The starting design is an 86-residue minibinder of three helices, set against a mostly helical site on a DUF1801 domain-containing protein from Streptomyces.

Target sequence: MHCTDTEASAARDSAAALRPLLDALQPEMLTAIRETVAGAEKAAWLRVVARRVRAIAPGPYAVAVFANVGPKLGMGHDDYSARNVDLYAEVEDQDEPSETCDFDDAALTRALGALAELLRPSDGAQLDVHLDQEGEGN

Starting binder sequence: MSEEEKEKQKEAKGLAKRIISDIEFLLEVSKEDEDEKNDDIDEAKGFLFSLGNIIYNIMDKDDPKYKEFKEILEKLYKEIEELKKQ

Co-folded model of the target and the binder:
């Protein structure tokens, strides 16, 4: 199956058309959107992270751990991008990861950046992602 | 409007814009990774569904802007579904 540029452009144009309507909302409504959507957005980006990690390291892992997740991730300066992920076979307390993988995946980096903005961790914070085999729902 | 209210409005507008940018990004990434295409499209649909639910819950259904939101969201949903068929 192959997505054409014309059809993707139509969807992007329609998404962009929502912006002026959002900008016209009263501040109280915008605050309600922020508070409600942040939870759904976190869940969605966590699913993207889990899916991309399973593609990079398909073993039976329970948790992926990213060190150095912070506000600069995905801001166009690669100096602060997370570059590896530690994989743990069990959720239980383990001293060392089962595997450590490097990654260079634009969607994973964008998802980590979005999560960093939503969670607002201190620089160098650790992000733990549960690797549900499917259906980590929101 | 107080400075505190201005900051809240700026933050909320930034988050709302982020949702739209994330949908656009996921759609763009789906063009580059055929193996992940349908899952990325499904995540974009999830963002859209969440936005639609919020708009439905907070807006007066008689407000003309609600009808505009609804029309655009329904159109966008159909356009995203068409991406999966290709």

Binder helix 1 runs across the site, from the target's Leu30 to its Trp45 and Arg110. Helix 2 offers acidic side chains to the target's Arg47, Arg51 and Arg52, while helix 3 lies along the target's stretch from Glu7 to Leu25. Every structure and binding effect described here is a computed prediction, however plausible, and none has been measured. Each mutant is made from the best binder so far, called the template, and compared with it.

## Mutant 1: position 40

Asp40Asn is disfavored by the calculation. In binder helix 2, Asp40 forms salt bridges with the target's Arg51 and Arg52. Asparagine has nearly the same shape but no charge, so lost attraction is the likely cause, although the mutant cannot be placed reliably enough to check.

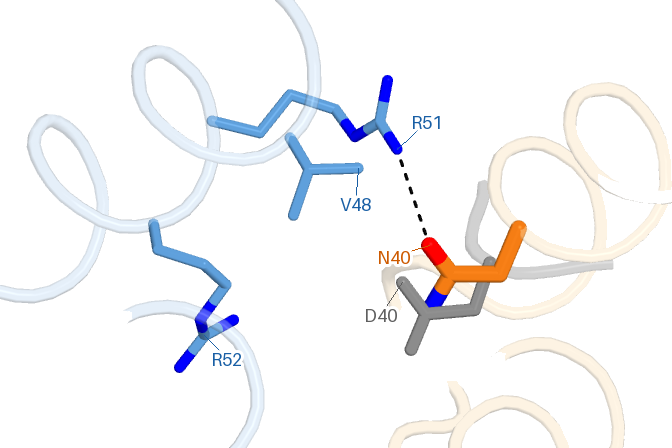
Asp40Asn beside target Val48, Arg51 and Arg52, with the old side chain gray, the new one orange and target residues blue. These views use one predicted model apiece and draw its polar contacts as dashes; the discussion ignores those that don't recur across predictions.

## Mutant 2: positions 16, 33 and 58

Ala16Ser/Asp33Glu/Ile58Val is far inferior by the score. In the template, Ala16 touches target Leu22, the loop residue Asp33 pairs with target Arg52, and Ile58 rests on target Met29 and Ile33. Even modest changes in polarity or length can disturb such fits, but with no dependable model of this complex, none can be singled out.

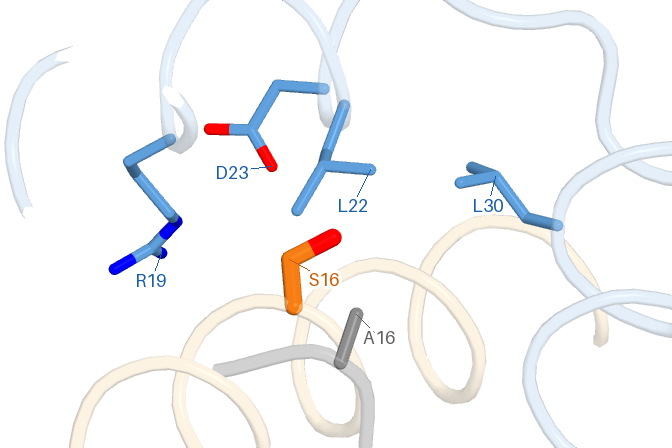
Ala16Ser with target Arg19, Leu22, Asp23 and Leu30.

## Mutant 3: positions 83, 84 and 86

Leu83Lys/Lys84Trp/Gln86Val is expected to reduce affinity. At the binder's C-terminal end, Leu83 lies against target Glu7 and Ala8, Gln86 hydrogen-bonds to that glutamate, and Lys84 has no lasting contact. Valine's side chain cannot make such a bond, which may contribute, but the mutant's placement is uncertain.

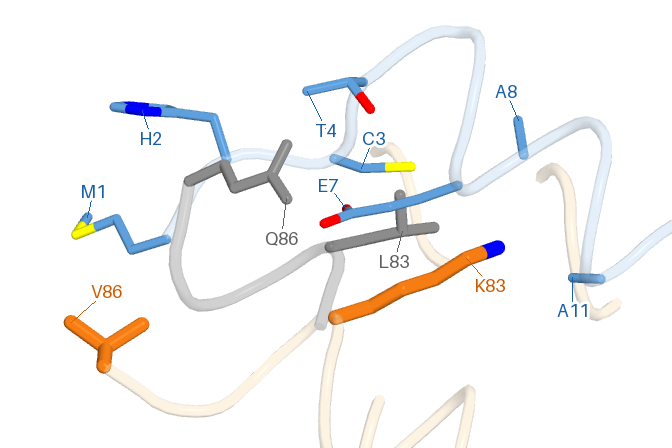
Leu83Lys and Gln86Val near the target's N-terminal residues, including Thr4, Glu7 and Ala8.

## Mutant 4: position 8

The calculation strongly disfavors Lys8Ile. Lys8, early in binder helix 1, has no persistent contact with the target, and the mutant yields no trustworthy binding mode. The contacts leave this result unexplained.

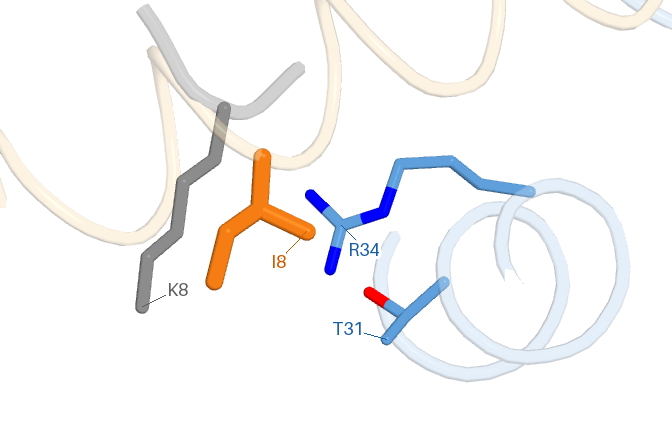
Lys8Ile with target Thr31 and Arg34.

## Mutant 5: positions 25, 43 and 79

With Phe25Tyr/Glu43Ala/Glu79Asp, the binder is inferior by the score. Phe25 sits against target Trp45, Ala107 and Arg110, Glu43 pairs with target Arg47 and Arg51, and Glu79 hydrogen-bonds to target Ser14. Alanine gives up the charge and aspartate has less reach than glutamate. Either could matter, as could the added hydroxyl, but the new contacts cannot be established.

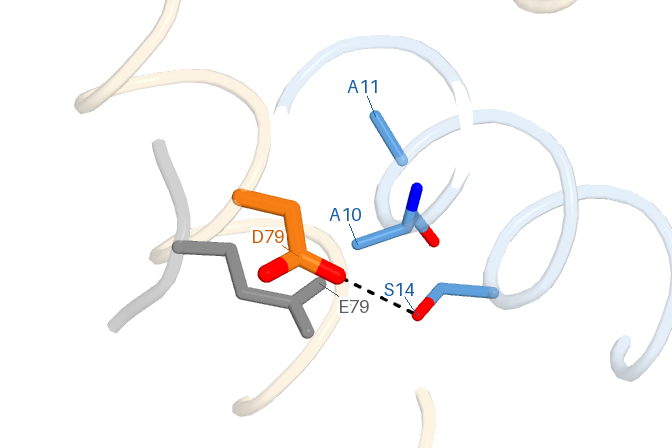
Glu79Asp with target Ala10, Ala11 and Ser14.

## Mutant 6: positions 21, 37 and 58

Ser21Gln/Lys37Met/Ile58Leu is expected to reduce affinity sharply. Binder Ser21 has a backbone hydrogen bond with target Arg110, while Lys37 does not engage the target. Leucine at 58 presents a differently branched side chain to target Met29 and Ile33. It might fit them poorly, but it is not tested alone and no reliable complex emerges. The starting design remains the template.

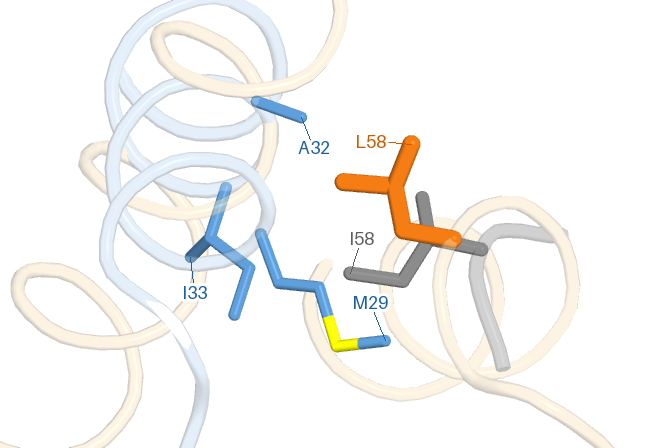
Ile58Leu, laid onto the earlier design's pose, with target Met29, Ala32 and Ile33.

## Mutant 7: position 22

Asp22Asn is favored by the calculation. In binder helix 1, Asp22 forms a salt bridge with target Arg110 but also lies close to the negative charge of target Glu41. Asn22 hydrogen-bonds to both and still rests on target Trp45.

Relieving the repulsion apparently outweighs the lost salt bridge, along with another lost between binder Glu11 and target Arg120. The same substitution is disfavored at position 40, where the partners are all positive, so a charge has to be judged against its whole neighborhood. This mutant becomes the template.

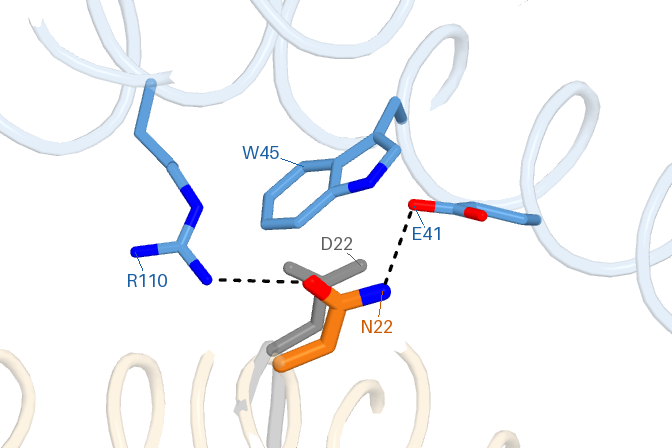
Asp22Asn with target Glu41, Trp45 and Arg110.

## Mutant 8: positions 18, 21 and 69

By the score, Arg18Gln/Ser21Thr/Phe69Glu is markedly inferior. Binder Arg18 pairs with target Glu41 and Glu117, Ser21 here hydrogen-bonds to target Arg19, and Phe69 nestles among target Leu18, Leu21, Leu22 and Leu25. Removing the arginine's charge and putting a carboxylate among leucines both look costly, though the mutant's position is too uncertain to confirm either.

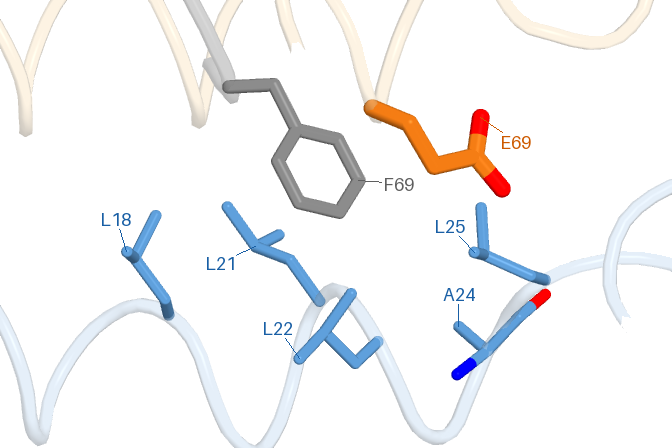
Phe69Glu, laid onto the earlier design's pose, with target Leu18, Leu21, Leu22, Ala24 and Leu25.

## Mutant 9: positions 29, 45 and 65

Val29Ile/Lys45Leu/Lys65Leu is expected to enhance affinity. Val29 has no steady partner in this template, whereas the larger Ile29 reaches target Ala107. Leu65 keeps the lysine's contact with target Ala24, now without a charge, and binder position 45 stays out of contact.

Elsewhere, binder Leu51 meets target Ile33, while binder Glu28 loses its salt bridge to target Arg12. Better nonpolar packing is a reasonable explanation, though the credit cannot be divided. All three changes enter the template.

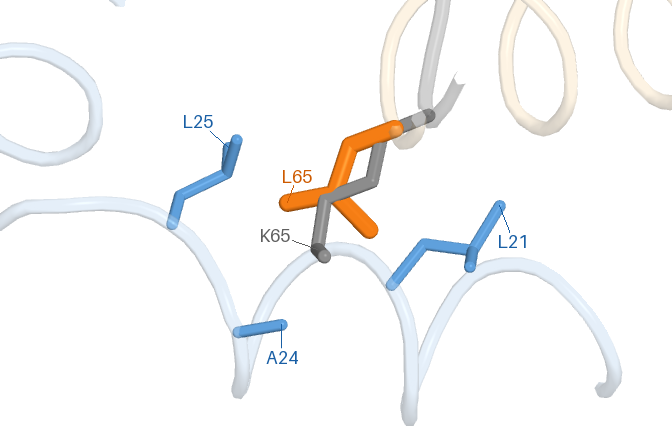
Lys65Leu with target Leu21, Ala24 and Leu25.

## Mutant 10: position 25

Phe25Tyr, now made alone, is inferior by the score. The ring keeps its contact with target Arg110 but trades target Ala107 for Trp45, and binder Ser21 and Asn22 lose their hydrogen bonds to Arg110. The hydroxyl gains no hydrogen bond to the target and seems to unsettle its neighbors, so Phe25 stays.

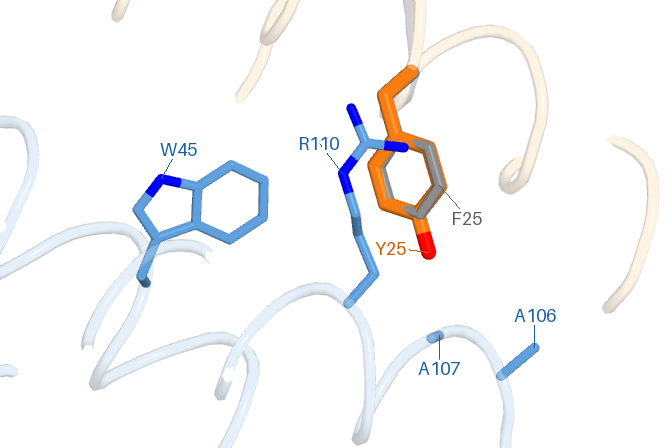
Phe25Tyr with target Trp45, Ala106, Ala107 and Arg110.

## Mutant 11: positions 29, 40 and 69

Ile29Val/Asp40Glu/Phe69Tyr is heavily disfavored by the calculation. Val29 only grazes target Ala107, and Glu40 keeps the salt bridge to target Arg52 but not to Arg51. Tyr69 hydrogen-bonds to the target backbone at Leu21 and Leu22, yet no longer packs against Leu18 or Leu22. Any of these losses could contribute, and the new hydrogen bonds evidently do not compensate.

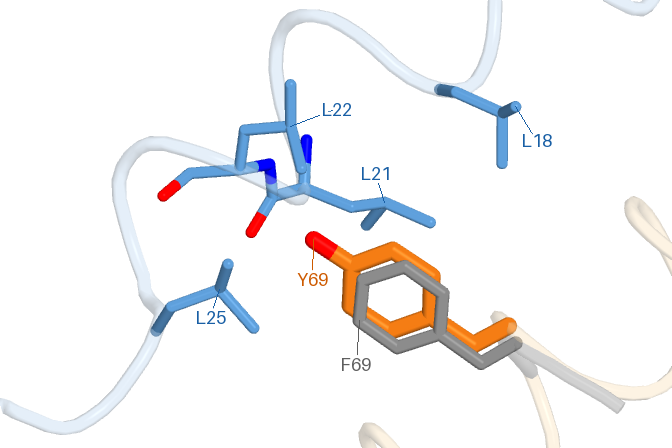
Phe69Tyr with target Leu18, Leu21, Leu22 and Leu25.

## Mutant 12: positions 16, 51 and 83

Ala16Glu/Leu51Ile/Leu83Val is superior by the score. The binder shifts on the target, and position 16 exchanges a contact with target Ile33 for packing and a salt bridge with target Arg19. Binder position 51 moves from target Ile33 to Val37, while Val83 keeps target Glu7 but leaves Ala8.

In the new arrangement, binder Lys8 hydrogen-bonds to the target backbone at Asp23 and Leu25, and binder Arg18 loses its pairing with target Glu117. A gain could come from the new salt bridge or from the shift as a whole. The three changes are carried forward as the template.

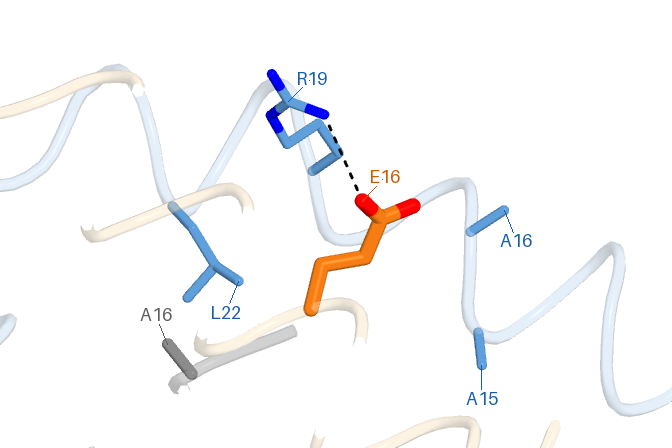
Ala16Glu, with the old binder laid onto the new pose, beside target Ala15, Ala16, Arg19 and Leu22.

## Mutant 13: position 16

The reversion Glu16Ala is expected to reduce affinity greatly. Alanine touches target Arg19 and Leu22 but cannot form the salt bridge. Binder Lys8 also loses its bond to target Asp23, and binder Ala12 leaves target Leu22 and Asp23. This single change shows that Glu16 matters in this template, probably by anchoring the early part of helix 1.

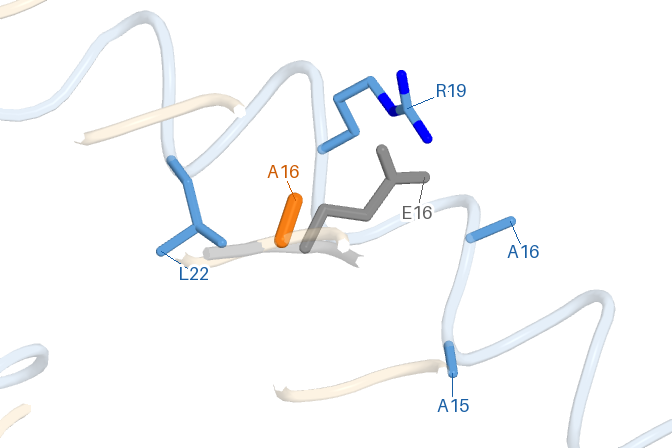
Glu16Ala with target Ala15, Ala16, Arg19 and Leu22.

## Mutant 14: position 83

Val83Leu, another reversion, leaves the score essentially unchanged. Both side chains rest on target Glu7 at the edge of the interface, so the valine probably contributed little to mutant 12. The template keeps Val83.

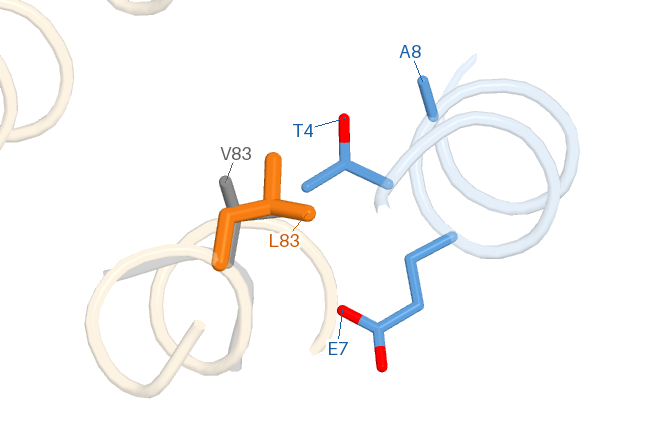
Val83Leu with target Thr4, Glu7 and Ala8.

## Mutant 15: position 8

On the present template, Lys8Ile is neither favored nor disfavored by the calculation. The lysine's hydrogen bonds to the target backbone give way to packing against target Asp23 and Pro27, apparently an even trade, and Lys8 is retained. The contrast with mutant 4 shows how much a change can depend on the rest of the binder.

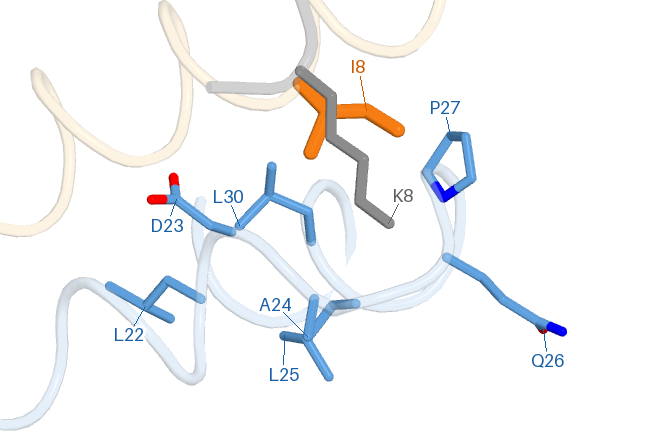
Lys8Ile along the target segment from Leu22 to Pro27, with Leu30.

## Mutant 16: positions 8, 29 and 31

For Lys8Phe/Ile29Tyr/Lys31Asn, the calculation predicts a large reduction in affinity. Phe8 touches target Pro27 in place of the backbone bonds. Ile29 now fits among target Trp45, Val48, Ala107 and Arg110, but Tyr29 engages only the arginine. Asn31 loses the lysine's contact with target Thr4 and its salt bridge to target Asp5. Since position 8 tolerates isoleucine, the other two changes are the likelier causes, though phenylalanine is not tested alone.

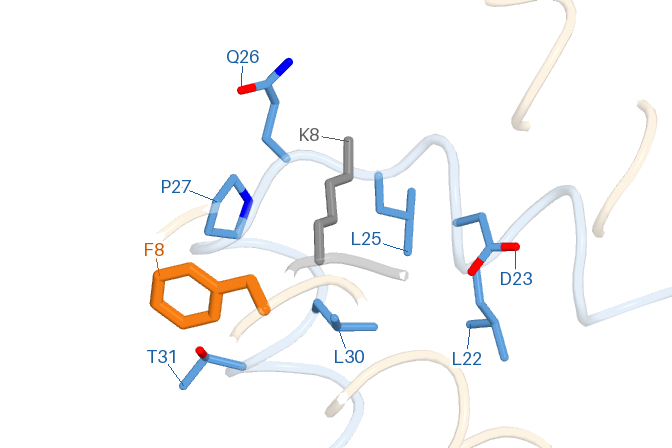
Lys8Phe with target residues including Asp23, Leu25, Pro27 and Leu30.

## Mutant 17: positions 8, 16 and 51

Lys8Ile/Glu16Ala/Leu-for-Ile at 51, or Lys8Ile/Glu16Ala/Ile51Leu, is inferior by the score. Ile8 only brushes target Arg34, Ala16 gives up target Arg19 for Leu22 and Ile33, and Leu51 returns to target Ile33. These contacts resemble those before the shift. The penalty is smaller than for Glu16Ala alone, perhaps because alanine suits that older arrangement better. The template stands.

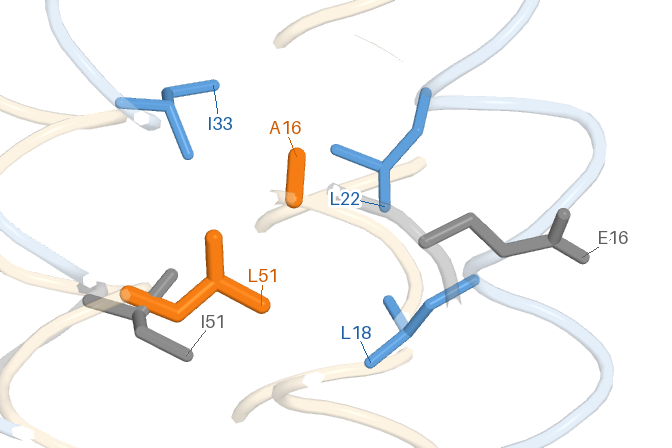
Glu16Ala and Ile51Leu, with the old binder laid onto the new pose, beside target Leu18, Leu22 and Ile33.

## The resulting design

The best design is mutant 12, which carries Ala16Glu/Asp22Asn/Val29Ile/Lys45Leu/Leu51Ile/Lys65Leu/Leu83Val. It is far superior to the starting design by the score, and its interface is predicted with confidence.

Final binder sequence: MSEEEKEKQKEAKGLEKRIISNIEFLLEISKEDEDEKNDDIDEALGFLFSIGNIIYNIMDKDDPLYKEFKEILEKLYKEIEEVKKQ

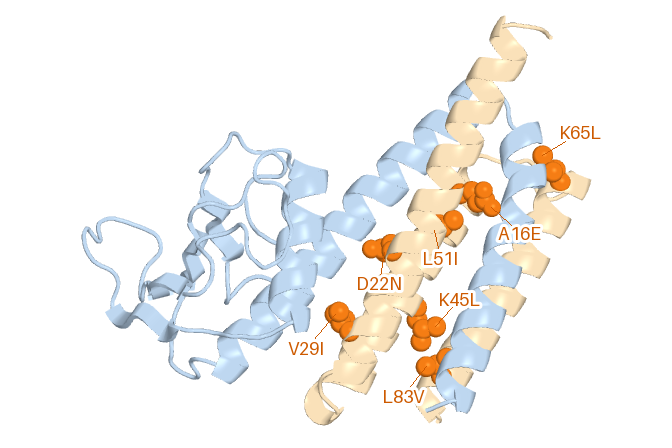
The whole final complex, with the target pale blue, the binder pale orange and the side chains that differ from the start as orange spheres.

## What this target wants

The predictions favor charges matched to their surroundings. The clearest evidence, from single changes, supports binder Glu16 against target Arg19, Asp40 against target Arg51 and Arg52, and neutral Asn22 beside target Glu41 and Trp45. Binder Glu36, Glu43, Arg18 and Lys31 add further salt bridges in the model, though none is tested alone.

They also favor closely fitting nonpolar side chains. Phenylalanine is preferred to tyrosine at binder position 25, by target Trp45 and Arg110. With less direct support, Ile29 suits the surface around target Ala107, Phe69 the cluster from target Leu18 to Leu25, and Ile51 and Ile58 the face from target Met29 to Val37. In the final binder, position 8 accepts lysine or isoleucine, and position 83 valine or leucine.

The calculations argue against a negative charge at binder position 22 and against removing one at 16 or 40. They also suggest avoiding polar groups at 25, 29 and 69, even where a new hydrogen bond would form.